Tuning a nanobody against an MpsC domain protein

The target, from a Pleurocapsales Na+-translocating membrane potential-generating system MpsC domain-containing protein: MNKKVIRTKEIENLLSQKIRDAYQDRLEHKLDKVSYKLFDHTLVVMLEGITTSPEKVLRNNDRIYLANQVREVIDNVMQSQIQEIIEEVFDIKVVDFLSDTTIDNNLTGAIAIFEFKPNSI

The starting nanobody (VHH): QVQLQESGGGLVQPGGSLRLSCAASGSLFSISLTGWYRQTPGNQRELVATILRGGSANYADSLKGRFTISRENAENTVYLQMNSLKPEDTAIYYCKYIILSRGGELNPYWGQGTQVTVSS

Backbone model:
Amino acid sequence: MNKKVIRTKEIENLLSQKIRDAYQDRLEHKLDKVSYKLFDHTLVVMLEGITTSPEKVLRNNDRIYLANQVREVIDNVMQSQIQEIIEEVFDIKVVDFLSDTTIDNNLTGAIAIFEFKPNSI
Amino acid sequence: QVQLQESGGGLVQPGGSLRLSCAASGSLFSISLTGWYRQTPGNQRELVATILRGGSANYADSLKGRFTISRENAENTVYLQMNSLKPEDTAIYYCKYIILSRGGELNPYWGQGTQVTVSS
Repeated sequence: MNKKVIRTKEIENLLSQKIRDAYQDRLEHKLDKVSYKLFDHTLVVMLEGITTSPEKVLRNNDRIYLANQVREVIDNVMQSQIQEIIEEVFDIKVVDFLSDTTIDNNLTGAIAIFEFKPNSI
Repeated sequence: QVQLQESGGGLVQPGGSLRLSCAASGSLFSISLTGWYRQTPGNQRELVATILRGGSANYADSLKGRFTISRENAENTVYLQMNSLKPEDTAIYYCKYIILSRGGELNPYWGQGTQVTVSS
């Protein structure tokens, strides 16, 4: 018996738009693609095209350590923005949030764990 | 399991106003996106407006300024205030709730629809 993966296009578009706006507003950077998968109490968000032009300049000029420091700051700032967007869109508290970026693949992955509450009333 | 109760439709003259409401009850865990859509005969449902719990709203471009969506979170009710109504606003209006279940499923629910007719 296969579990049905339900995909609501409105939510995908809304997440994509809000996350893209956050990258544009904070970094003046345009993402290539935003996608998500929701299962149980876990949301996975994938961002493609995350490497900014200044980072490419640093890496192309052998300033790898500095580029990595810039990436770390970007990821920390954007992590909080993504978490807030997720909480707003899904109307649920995120109790754990993990993210990391693979620069060579131009990809940030994020995992949000939703707060599970038993039926109380 | 989830019930939606729409109200507020009817017949109104051009230039008039109507306020639609849609209350959700039943097995609600987390209400994500809520909104209004409309449909004329022979056409697909089109977006009118959506709103998040925090009040962030989106509107179809042609309707912004005449229609206002709002949400009463304590009563799980969404409203659509329609002002300066025109004959082309005649349609069946549907509310839609997108709800996250306790099992982690994100499901859309539609109301049964309410007729809005703008005619002199």

Numbering is sequential along each chain, with no antibody scheme. The target site combined helical residues (E10, I11, L14, E88 to F90), strand residues L38 and F114, and nearby loops. Nanobody L33, L52, I98, L100 and L106 covered its hydrophobic parts, while R53 and K96 formed salt bridges with target D91 and E10, respectively. All structures and binding effects here were computed, not measured. Every swap was in the nanobody, and each design was built on and compared with the best so far, the working design.

Design 1 made F29R in CDR1 with I98H and R102F in CDR3. F29 had touched target I92, I98 had touched E10 and I11, and R102 had hydrogen-bonded to H41 and K117. Predicted affinity increased, and all three swaps were kept. R29 retained I92 and added hydrogen bonds to target H41 and the E115 backbone, H98 also reached T8, and F102 made little contact. The new bonds may have helped, though no swap was isolated.

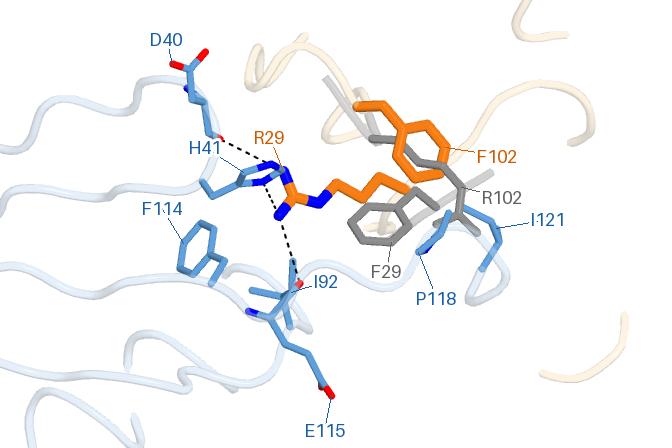
F29R and R102F (old side chains gray, new orange) near target H41, I92 and E115 (blue). These views use one predicted model apiece and draw its polar contacts as dashes; only those that persist from model to model count as bonds in the text.

Design 2 tried H98F and F102R, where H98 lay against target T8, E10 and I11 and F102 grazed H41 and K117. It ranked far lower. No reliable binding geometry emerged. Since the starting design had accommodated R102, phenylalanine beside polar T8 and E10 seemed the likelier problem.

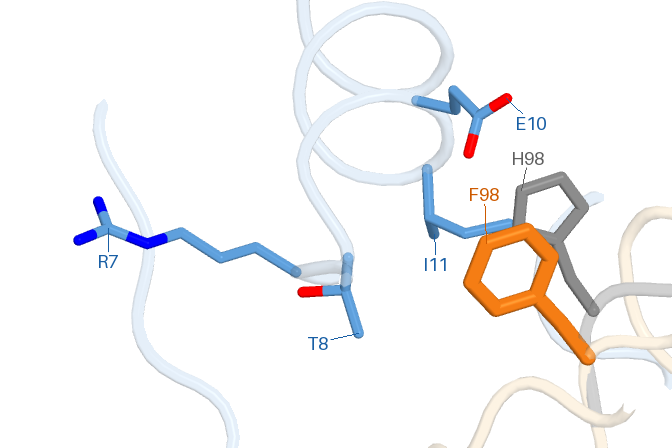
H98F beside target T8, E10 and I11.

Design 3 paired S30A with L100P. S30 had hydrogen-bonded to the target's F90 backbone, and L100 had rested on F114. The predicted loss was large, and the nanobody's placement was uncertain. Alanine lacks the bonding hydroxyl, and proline may have distorted CDR3.

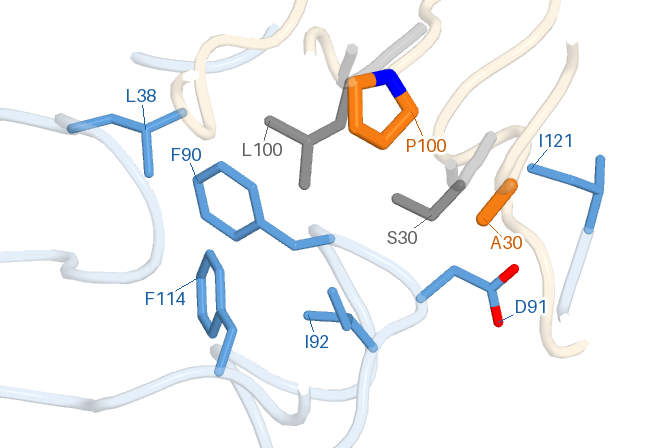
L100P and S30A overlaid on the earlier pose, near target F90 and F114.

Design 4 used H98T and L100D, replacing side chains that touched target T8, E10, I11 and F114. Predicted affinity fell sharply. There was no dependable pose to inspect, but burying aspartate on a hydrophobic patch would probably be costly.

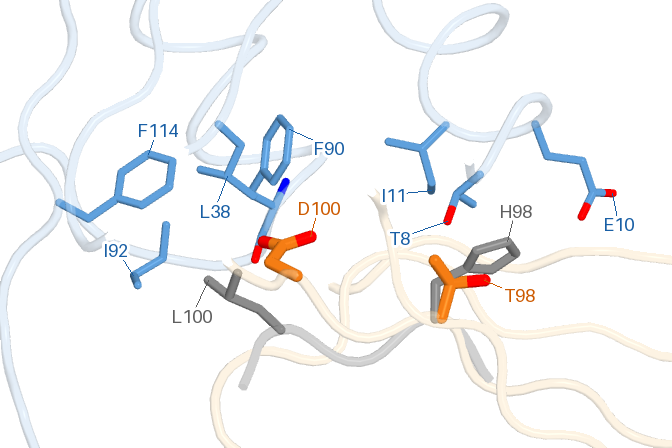
L100D and H98T overlaid on the earlier pose, near target E10 and F114.

Design 5 introduced G103R and G104M at two CDR3 glycines that skimmed the target around D40. It ranked higher and became the working design. M104 packed against target D40, H41 and F114, while R103 found no lasting partner and nanobody L100 gave up F114. Methionine plausibly filled space that glycine had left empty, although R103 could have contributed indirectly.

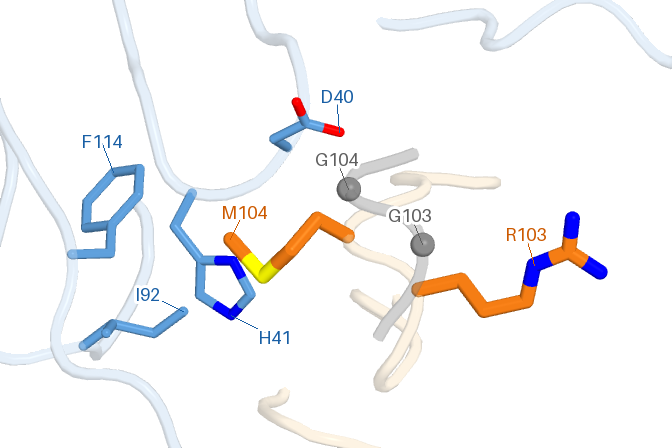
G104M and G103R with target D40, H41 and F114.

Design 6 combined R29F, S32T and M104G. R29 and S32 had hydrogen-bonded to the target backbone at E115 and V89, and M104 had covered D40, H41 and F114. A large predicted loss followed. F29 touched target H41 and I92, and T32 touched F90, but both bonds and most of the methionine's packing disappeared, probably a poor trade.

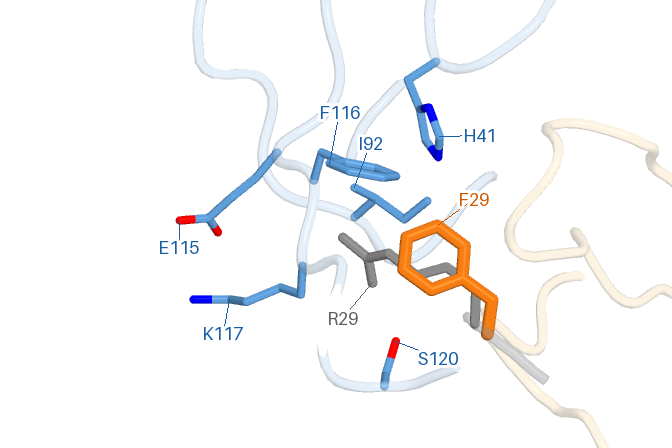
R29F near target H41, I92 and E115.

Design 7 made S30T and S32A at the serines bonded to the target's F90 and V89 backbone. The pair was expected to reduce affinity greatly. T30 bonded to target D91 instead, and A32 only brushed I11 and V89, suggesting that the original backbone bonds were hard to replace.

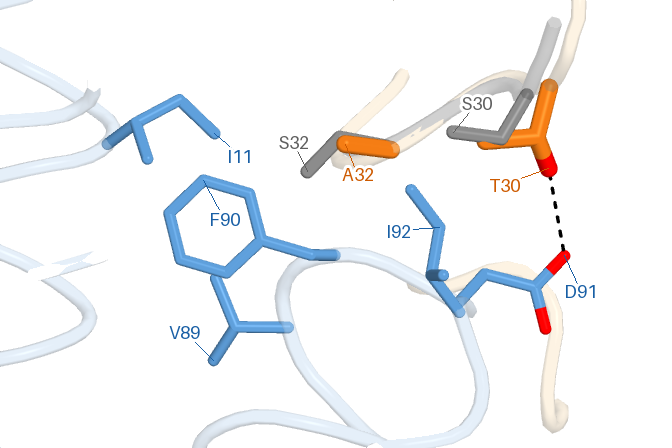
S30T and S32A with target V89, F90 and D91.

Design 8 repeated H98F and F102R, now with H98 on target E10 and I11 and F102 on P118 and N119. It too ranked far lower, without a trustworthy pose. The swaps at 103 and 104 evidently did not rescue this pair.

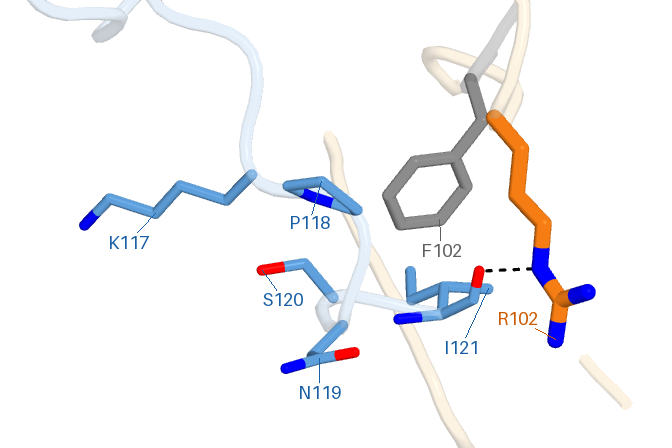
F102R near target K117, P118 and N119.

Design 9 brought R29Q and L106A. Besides its backbone bond, R29 had touched target I92 and K117, while L106 in CDR3 had touched T8 and I11. Predicted affinity decreased steeply. The complex was poorly defined, but both shorter side chains may have left gaps.

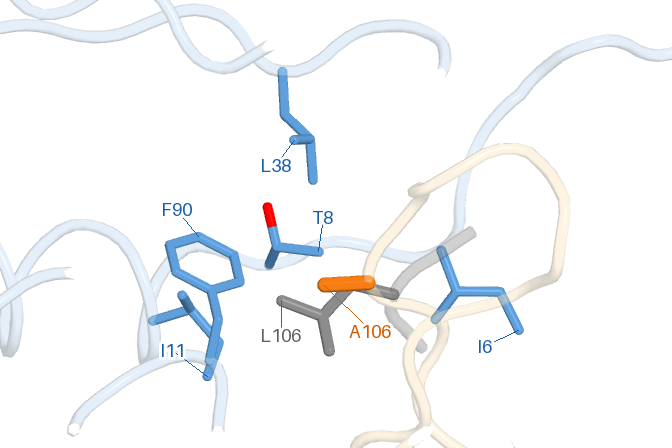
L106A near target T8, I11 and F90.

Design 10 carried R29F, S32P and H98F, at positions contacting target E115, V89 and the E10/I11 pair, respectively. The result was a large predicted loss with no settled pose. Each swap removed a side chain capable of hydrogen bonding, which may explain it.

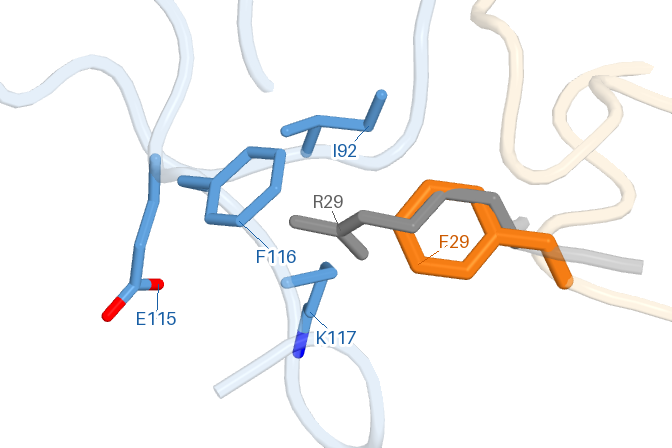
R29F with target I92, E115 and K117.

Design 11 tested R29E, L33K and L106N. R29 had lain by target I92 and K117, L33 on E10, I11 and L14, and L106 on T8 and I11. It ranked far below the working design. Its contacts could not be established, though polar replacements for both leucines probably suited the surface around I11 poorly.

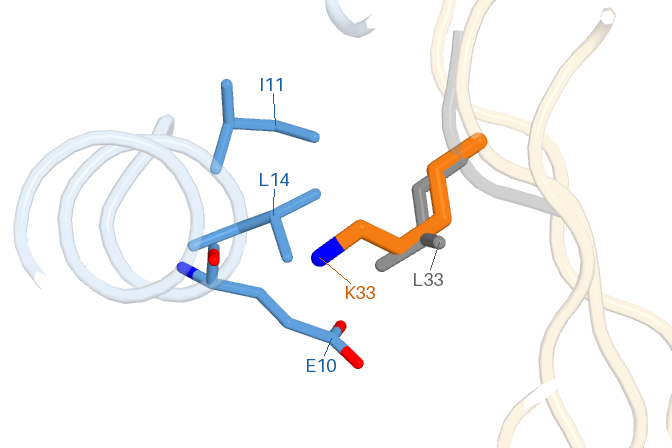
L33K overlaid on the earlier pose, with target E10, I11 and L14.

Design 12 made S32G, L100N and E105D. S32 had bonded to target V89, L100 now touched I92, and E105 had no regular partner. Expected affinity dropped greatly, and the binding mode was unclear. Losing a hydroxyl at 32 and hydrophobic packing at 100 were both plausible causes.

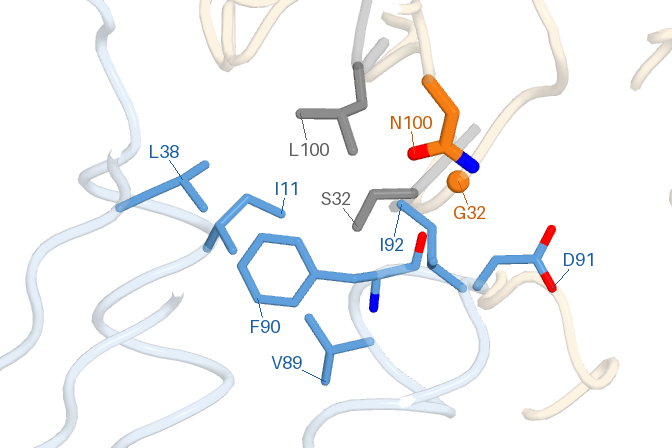
L100N and S32G overlaid on the earlier pose, near target V89 and I92.

Design 13 joined F102W, at the contact with target P118 and N119, to E105F, at a position without a stable contact. This gave a large predicted loss. W102 merely grazed the target and F105 found no partner, so tryptophan may have fitted that loop less well.

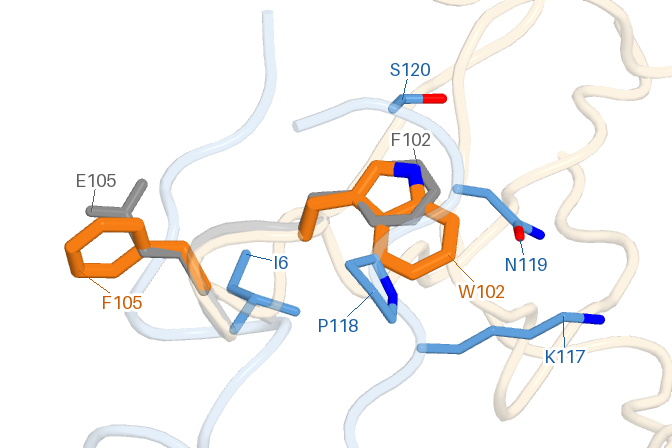
F102W and E105F with target I6, P118 and N119.

Design 14 comprised I31H, F102N and L106F. I31 had scarcely reached target D91, F102 had covered P118 and N119, and L106 had met T8 and I11. It ranked much lower. With no credible pose, contacts could not explain why.

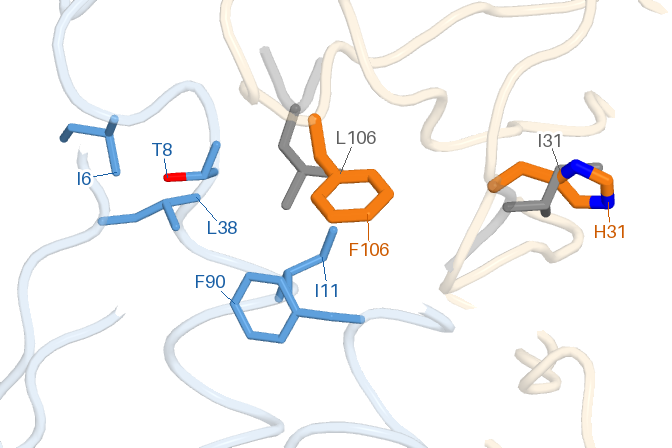
L106F and I31H near target T8, I11 and F90.

Design 15 applied R29S, H98D and M104G, whose old side chains had engaged the target around E115, E10 and F114, respectively. Predicted affinity decreased greatly. The nanobody shifted, S29 lost steady contact, D98 kept only target I11, and G104 hardly touched. Lost packing and repulsion between D98 and target E10 could both have contributed.

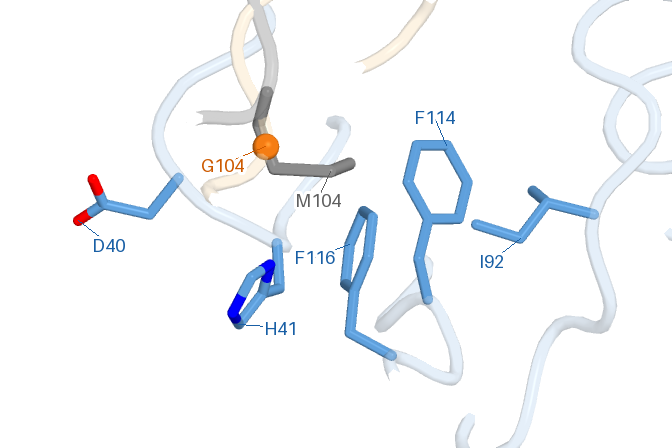
M104G with target D40, H41 and F114.

Design 16 took R29W, H98F and F102H. R29 had bonded to target E115, H98 had met E10 and I11, and F102 had met P118 and N119. The predicted loss was large. W29 lay along target K117 to N119 without the backbone bond, and H102 made only glancing contact. F98 still reached E10 and I11, so the damage may have come partly from the other swaps.

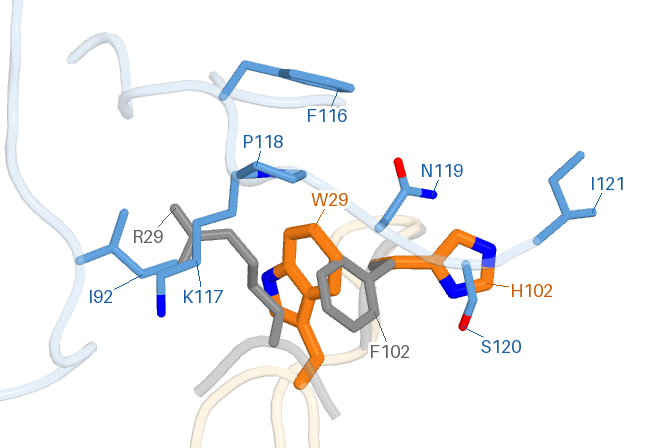
R29W and F102H near target K117, P118 and N119.

Design 17 paired G54S in CDR2, where glycine had no steady contact, with L100M, where leucine touched target I92. The pair was expected to enhance affinity and was kept. S54 hydrogen-bonded to target E88, and M100 reached L38 and F90 as well as I92. The new bond, the flexible methionine's broader packing, or both could explain the gain.

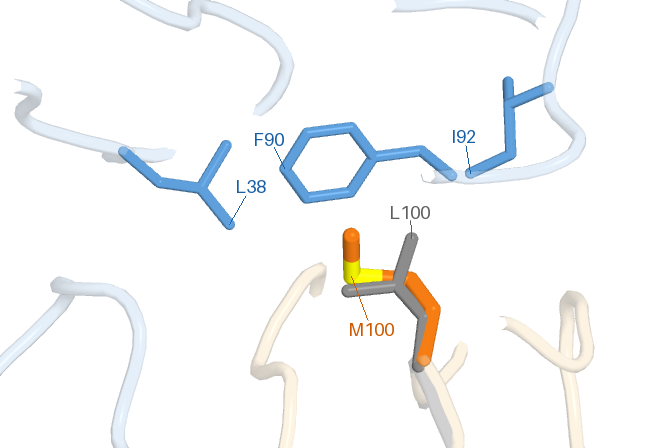
L100M with target L38, F90 and I92.

Design 17 was the best overall and ranked far higher than the start, carrying F29R, G54S, I98H, L100M, R102F, G103R and G104M: QVQLQESGGGLVQPGGSLRLSCAASGSLRSISLTGWYRQTPGNQRELVATILRSGSANYADSLKGRFTISRENAENTVYLQMNSLKPEDTAIYYCKYHIMSFRMELNPYWGQGTQVTVSS

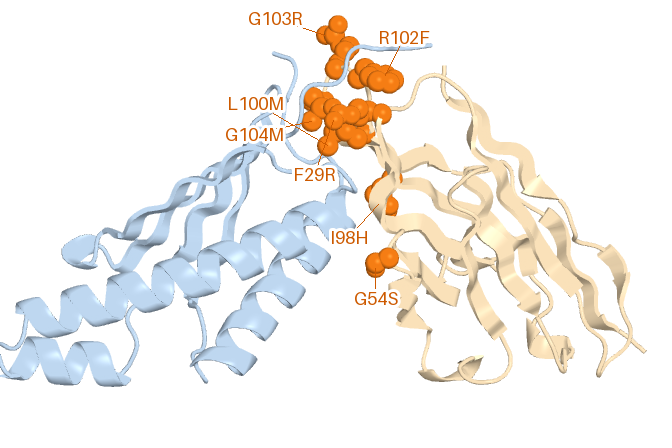
The final complex, with the target pale blue, the nanobody pale orange and side chains changed from the start as orange spheres.

For this target, the predictions favored a hydrophobic center ringed by polar contacts. Aliphatic nanobody side chains at 33, 52 and 106 and methionines at 100 and 104 covered target I11, L14, L38, F90, I92 and F114, while phenylalanine at 102 lay on P118 and N119. Around them, the favored design used arginine at 29 and serines at 30 and 32 to bond to the target backbone, serine at 54 for E88, and histidine at 98 for T8. The salt bridges from nanobody R53 and K96 persisted but were never tested.

The predictions disfavored designs that removed the CDR1 backbone bonds, put polar residues or proline in the hydrophobic center, shrank 104 or 106, or replaced H98 or F102. Because swaps always came in groups, these preferences are firmer as a pattern than at any single position.